Substitutions in a minibinder against a DUF4440 domain-containing protein

The target is a DUF4440 domain-containing protein: MDITADSTGTGGAHNPPGKHGTHGTGGTGGTDGADRAADIEAVRQVVAAVQHAQRTEDSDEFVSLFREDAIWTTGHGRRLIGRDAISEFTHRVLPGAMKGALPTYEVTHVLFVRPDVAAVKVRQRYTAPGGGPVDGQPEGSPLYVIAREDGRWLLTACQNTEVLDV

Starting minibinder: SELEEVIREYAKPGDTFRILLVKYDRKARIYRVYARYSENGGEPRQKLFLIKDTDGDLEITHQMYPPFNKVDE

Computed backbone of the complex, before any changes:
Amino acid sequence: MDITADSTGTGGAHNPPGKHGTHGTGGTGGTDGADRAADIEAVRQVVAAVQHAQRTEDSDEFVSLFREDAIWTTGHGRRLIGRDAISEFTHRVLPGAMKGALPTYEVTHVLFVRPDVAAVKVRQRYTAPGGGPVDGQPEGSPLYVIAREDGRWLLTACQNTEVLDV
Amino acid sequence: SELEEVIREYAKPGDTFRILLVKYDRKARIYRVYARYSENGGEPRQKLFLIKDTDGDLEITHQMYPPFNKVDE
Repeated sequence: MDITADSTGTGGAHNPPGKHGTHGTGGTGGTDGADRAADIEAVRQVVAAVQHAQRTEDSDEFVSLFREDAIWTTGHGRRLIGRDAISEFTHRVLPGAMKGALPTYEVTHVLFVRPDVAAVKVRQRYTAPGGGPVDGQPEGSPLYVIAREDGRWLLTACQNTEVLDV
Repeated sequence: SELEEVIREYAKPGDTFRILLVKYDRKARIYRVYARYSENGGEPRQKLFLIKDTDGDLEITHQMYPPFNKVDE
């Protein structure tokens, strides 16, 4: 597994590109580097869309990134089961949330559990609205499970984690 | 508590708050304080205060509204 050191500064406002003909449907164990690289890029675009939706406070865009049956545990242990629950929560908490800090999301590792299922490590931090650092901020270390459905990569399980510096 | 007192000094007249969760980062010497906070009687929201501990003196260094790390209320 190989992920470039590309920090997720990209402001993708769209659904991650889904590409037809992605490898992993033939049962031969996909080793084609071009197909894997495209899948890594698609996964990165999902994470970029997470960042964009949050920074623009676009709850509908954010919710659209989840599969209907997705599950999410927030950084303090709240369990949200199904996209409807995720939607209700997001519409309540996201508006107005970007006043003091803007989230950044960096993909740090992609593990393909299956050709169409990725476990993705993300570093989540904040910047001040003017772009400056936020000293002493809580750092997030979420795990995202992203699966391809009908040519689209969608969030299916998300576990937020707040890093404590012990 | 000292954390409540520091947040009370920050708060403007009309603001109300209740601390929900406190976490301490020993390396940074920062309390991360999640509070239910209402600005001048407005809709309560969860606000995160970063409170630096310098030899027992507590000072708020940052505050923000982190939407997806909210504490259950």

All structures and outcomes here come from computation, not measurement.

Trial 1 combines Arg45Ala, Leu48Phe and Phe68Met in the binder. Relative to the starting design, the first incumbent, this greatly reduces predicted binding. Originally, Arg45 hydrogen-bonds to the backbone of target Val93 and Pro95, Leu48 rests on target Pro138, and Phe68 fills a largely hydrophobic target pocket that includes Phe62, Trp72 and Phe89. The variant cannot be placed reliably, and no single substitution can be blamed.

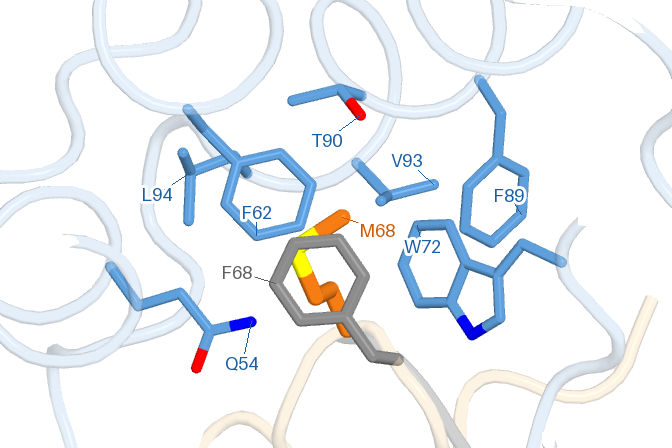
Phe68Met near target Phe62, Trp72 and Phe89, with the old side chain gray, the new one orange and target residues blue. The close-ups each come from a single predicted structure, whose polar contacts are dashed; the discussion ignores those that don't recur across predictions.

Trial 2, Phe68Asn, gives a large loss of predicted affinity. No dependable complex emerges. A small polar amide at this binder loop position is probably a poor replacement for a ring among the target's aromatic side chains.

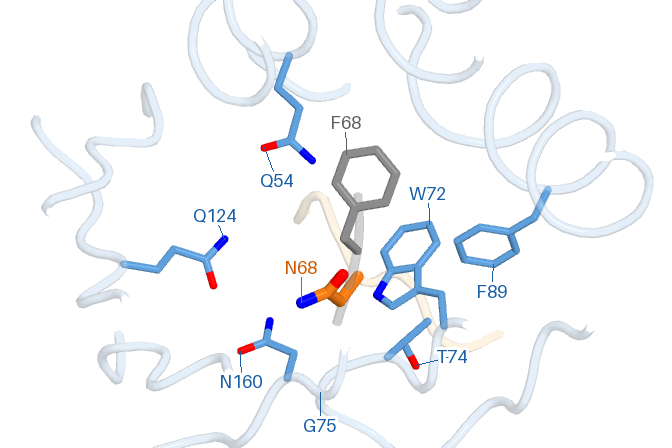
Phe68Asn with target Gln54, Trp72 and Asn160.

Trial 3 makes Tyr65Met. Modelled binding strength seems higher than the incumbent's. The loop tyrosine lies against target Ala97 and Lys99, while methionine retains only Ala97, so the contacts do not explain the gain. Met65 is carried forward.

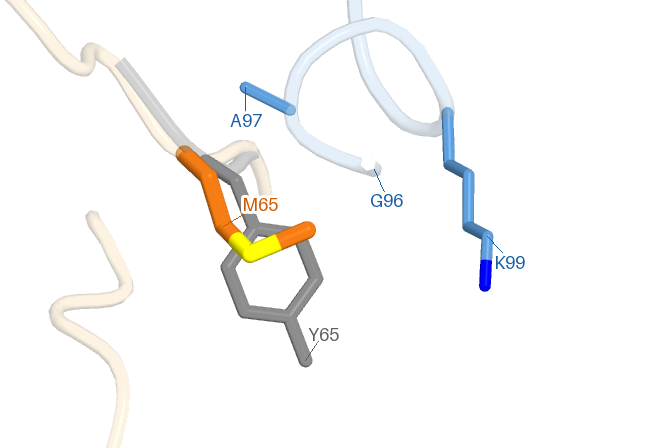
Tyr65Met beside target Gly96, Ala97 and Lys99.

In trial 4, the Arg32Leu variant is predicted to bind far less tightly than the incumbent. From the binder's second strand, Arg32 hydrogen-bonds to the target Gly136 backbone, leans on target Pro138 and forms a salt bridge with target Glu162. Leucine lacks that reach and polarity, which may be why the variant finds no clear position.

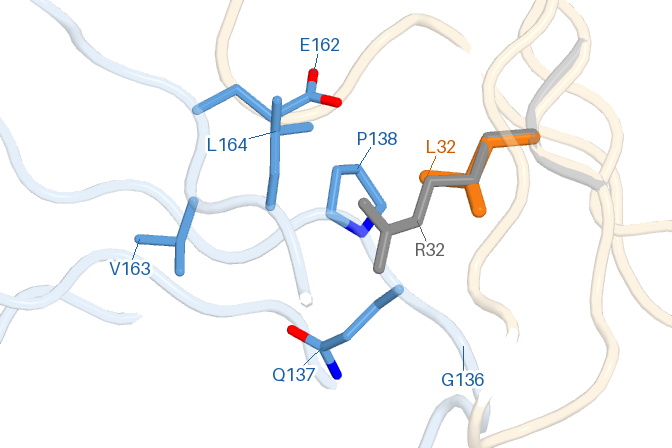
Arg32Leu overlaid on the earlier design's pose, near target Gly136, Pro138 and Glu162.

For Met64Tyr, trial 5, the model expects binding to rise sharply. On the binder's fourth strand, methionine touches target Ala101 and Tyr126; tyrosine keeps these and adds target Gly100 and Val134, plausibly because its ring covers more surface. Binder Pro66 and Pro67 gain contacts with target Tyr126 and Leu94, respectively, although some others lapse, including the Arg32 salt bridge. Tyr64 joins Met65 in the incumbent.

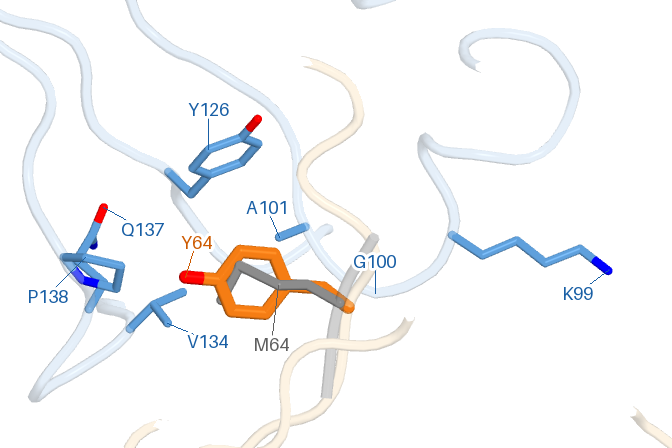
Met64Tyr among target Gly100, Ala101, Tyr126 and Val134.

Trial 6 combines Tyr34Phe, Leu48Ala and His62Phe. Their effect is to reduce predicted binding severely. In the incumbent, Tyr34 touches target His76 and hydrogen-bonds to target Glu162, Leu48 meets target Pro138, and His62 meets target Val134. Losing the hydroxyl or the leucine's bulk could matter, but the effects are inseparable and the variant's placement is uncertain.

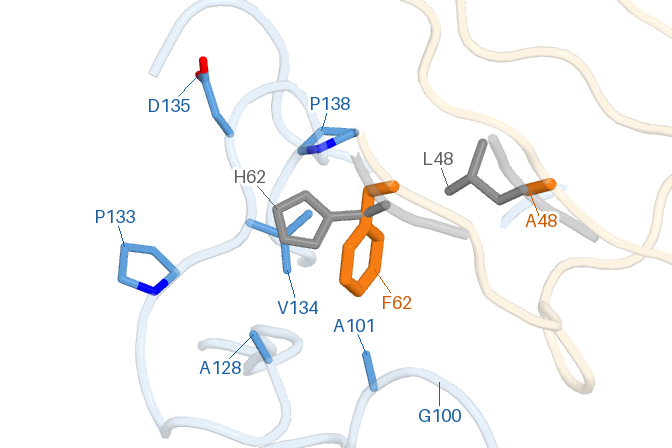
His62Phe and Leu48Ala with target Gly100, Val134 and Pro138.

Trial 7, Gln63Leu, brings a steep loss in predicted affinity. Gln63, on the binder's fourth strand, only grazes target Gly100, and the variant yields no trustworthy complex. The contacts leave this loss unexplained.

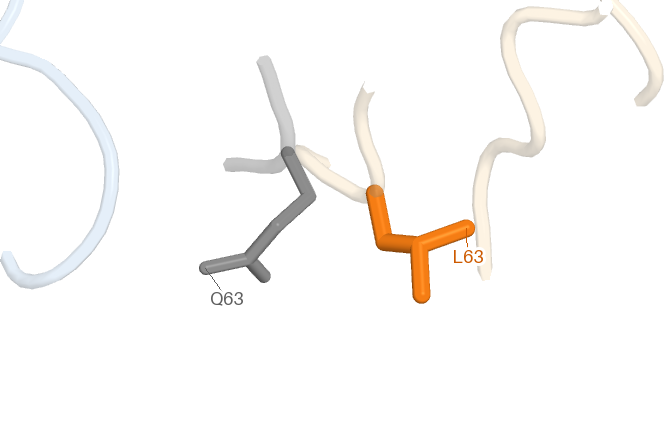
Gln63Leu, with no target residue near enough to draw.

Trial 8 makes Phe68Glu. Computed binding strength seems far lower than the incumbent's. Glutamate keeps the backbone hydrogen bond to target Gly75 and contact with target Trp72, and adds hydrogen bonds to target Gln124 and Tyr126. However, it gives up the ring's packing against target Gln54, Phe62 and Val93. The new bonds probably cannot repay that loss and the cost of burying a charge.

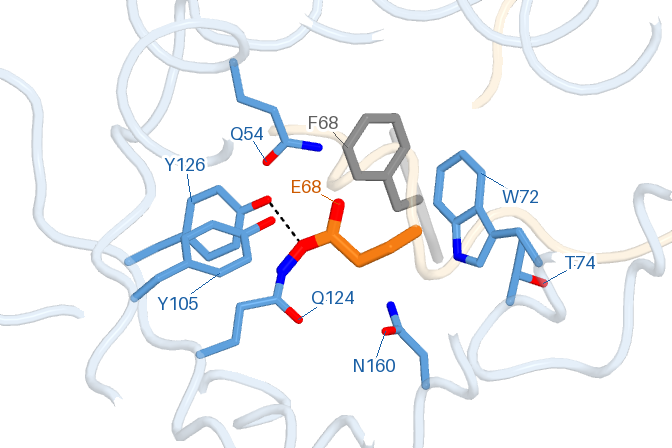
Phe68Glu among target Trp72, Gln124 and Tyr126.

In trial 10's predecessor, trial 9, the variant carrying Leu48Val, His62Arg and Tyr64Thr is predicted to bind much less tightly than the incumbent. The replaced residues together cover target Gly100, Ala101, Tyr126, Val134 and Pro138. Shorter side chains and an added charge may suit this mostly nonpolar surface poorly, though no reliable structure shows which matters.

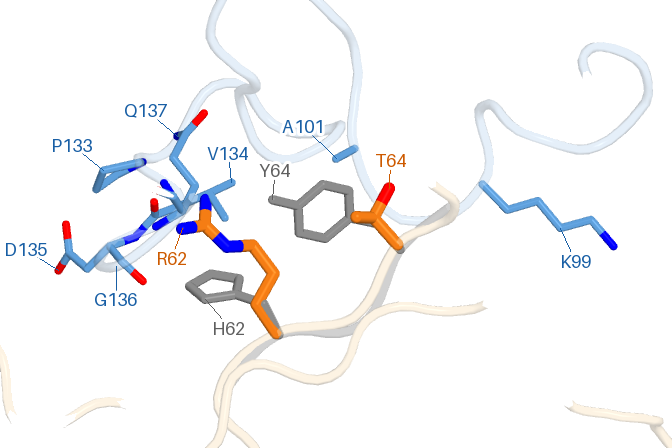
Tyr64Thr and His62Arg overlaid on the earlier design's pose, near target Ala101, Val134 and Asp135.

For Asp25Tyr, trial 10, the model expects binding to fall. On the binder's first strand, aspartate sits near the like charge of target Asp165. Tyrosine instead packs against that residue and hydrogen-bonds to target Glu162. Meanwhile, binder Tyr34 loses its own bond to Glu162, and binder Lys23 and Tyr64 lose target Leu164 and Val134, respectively. These losses may outweigh the relief from repulsion.

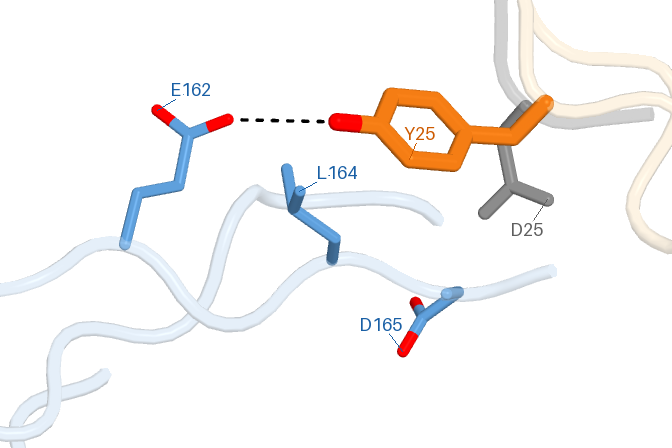
Asp25Tyr beside target Glu162, Leu164 and Asp165.

Trial 11 makes Leu48Ala alone. Relative to the incumbent, it cuts predicted binding drastically and leaves no well-defined complex. Alanine is probably too short to reach target Pro138 from the binder's third strand. This substitution could by itself account for trial 6.

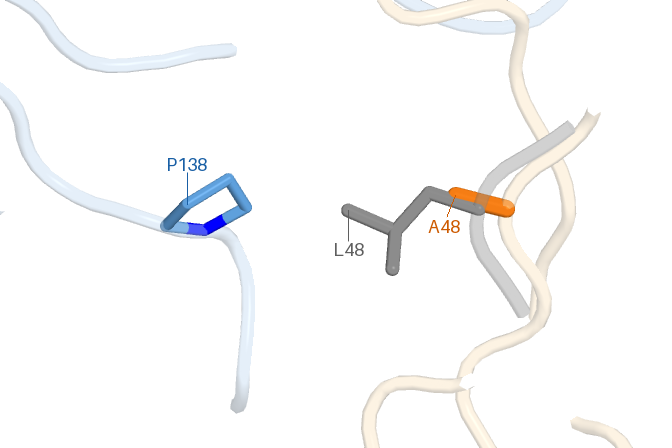
Leu48Ala next to target Pro138.

Trial 12 combines Leu21Pro, Lys23Arg and Arg45Met, for a large loss of predicted affinity. In the incumbent, Leu21 brushes target His76, Lys23 forms a salt bridge with target Glu162, and Arg45 bonds to the backbone of target Val93 and Pro95. Proline may distort the first strand, and methionine cannot replace arginine's hydrogen bonds, but the variant has no credible placement to test either idea.

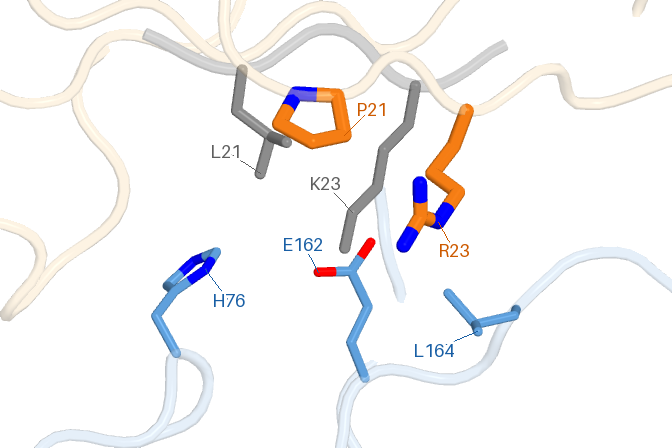
Lys23Arg and Leu21Pro with target His76, Glu162 and Leu164.

Trial 13 makes Leu21Thr, Tyr34Thr and Leu50Asn. Modelled binding strength appears far below the incumbent's, with the bound arrangement unresolved. Binder Leu50 ordinarily lies along target Gly136 and Gln137, while binder Leu21 and Tyr34 adjoin target His76. Small polar replacements may collectively thin this packing.

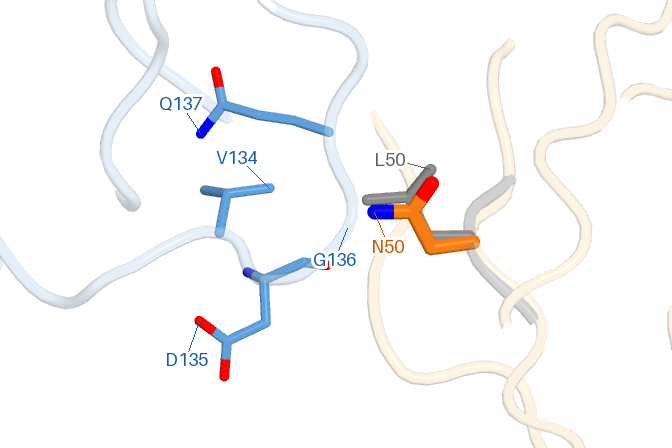
Leu50Asn overlaid on the earlier design's pose, near target Gly136 and Gln137.

In trial 14, the variant carrying Lys23Gln, Tyr34Thr and His62Tyr is expected to bind far less tightly than the incumbent. It removes the charge and the long phenolic side chain that engage target Glu162, and enlarges the ring against target Val134. Any of these could contribute, and the new contacts cannot be modelled with confidence.

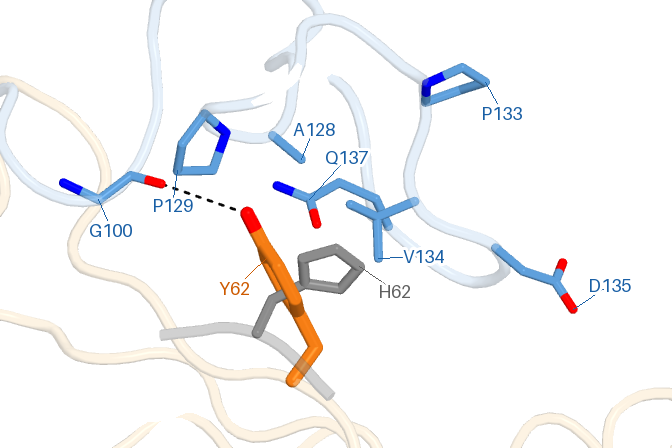
His62Tyr near target Gly100, Pro133 and Val134.

For Leu21Arg, trial 15, the model expects binding to fall steeply. Both side chains only skim target His76, but binder Tyr34 loses its packing there, and binder Lys23 and Tyr64 lose target Leu164 and Val134, respectively. The damage seems indirect, perhaps because the long charged side chain unsettles its neighbors.

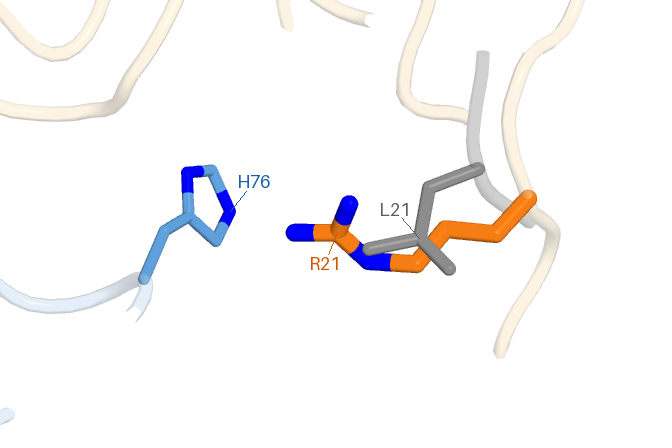
Leu21Arg beside target His76.

Trial 16 combines Asp25Asn, Tyr64Met and Pro67Phe. Together they improve predicted binding over the incumbent, and all are kept. Asn25 removes the negative charge near target Asp165, while the restored Met64 gives up target Val134. Where binder Pro67 touches target Val93, Leu94, Ala97 and Met98, Phe67 reaches into the pocket of target Gln54, Phe62, Trp72 and Phe89. Binder Phe68 now lies against target Trp72, Pro103, Gln124 and Tyr126. The adjacent rings plausibly fill the site better, though no substitution is isolated.

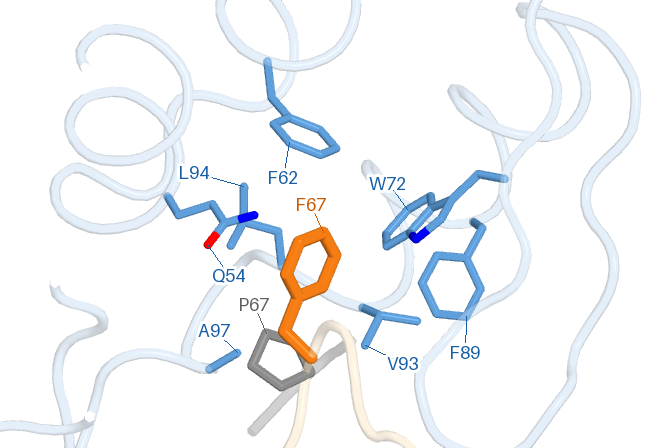
Pro67Phe among target Phe62, Trp72, Phe89 and Val93.

The best design comes from trial 16. It differs from the start by Asp25Asn, Tyr65Met and Pro67Phe, and is predicted to bind far better: SELEEVIREYAKPGDTFRILLVKYNRKARIYRVYARYSENGGEPRQKLFLIKDTDGDLEITHQMMPFFNKVDE

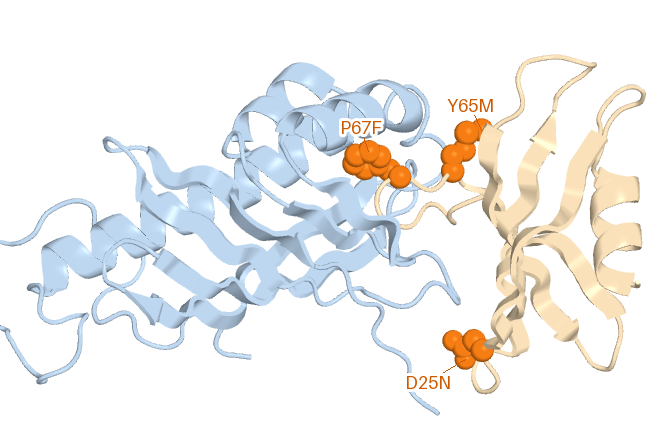
The final complex, with the target pale blue, the binder pale orange and side chains that differ from the start as orange spheres.

The predictions favor a binder loop that places aromatic side chains around target Trp72: phenylalanine at 68 and, in the best combination, at 67 too. Nearby, they prefer methionine to tyrosine at binder position 65. At 64, tyrosine beats methionine in isolation, although methionine serves in the best design.

On the binder's strands, they favor Arg32 near target Pro138 and Glu162, and leucine over alanine at 48, even though Leu48 makes no direct contact in the final model. Binder Lys23 and Tyr34 at target His76, Arg45 at the target Pro95 backbone and His62 at target Val134 also seem worth keeping, but are tested only in combinations. The predictions argue against small polar or acidic residues at binder position 68, arginine at 21, tyrosine at 25, and leucine at 32 or 63.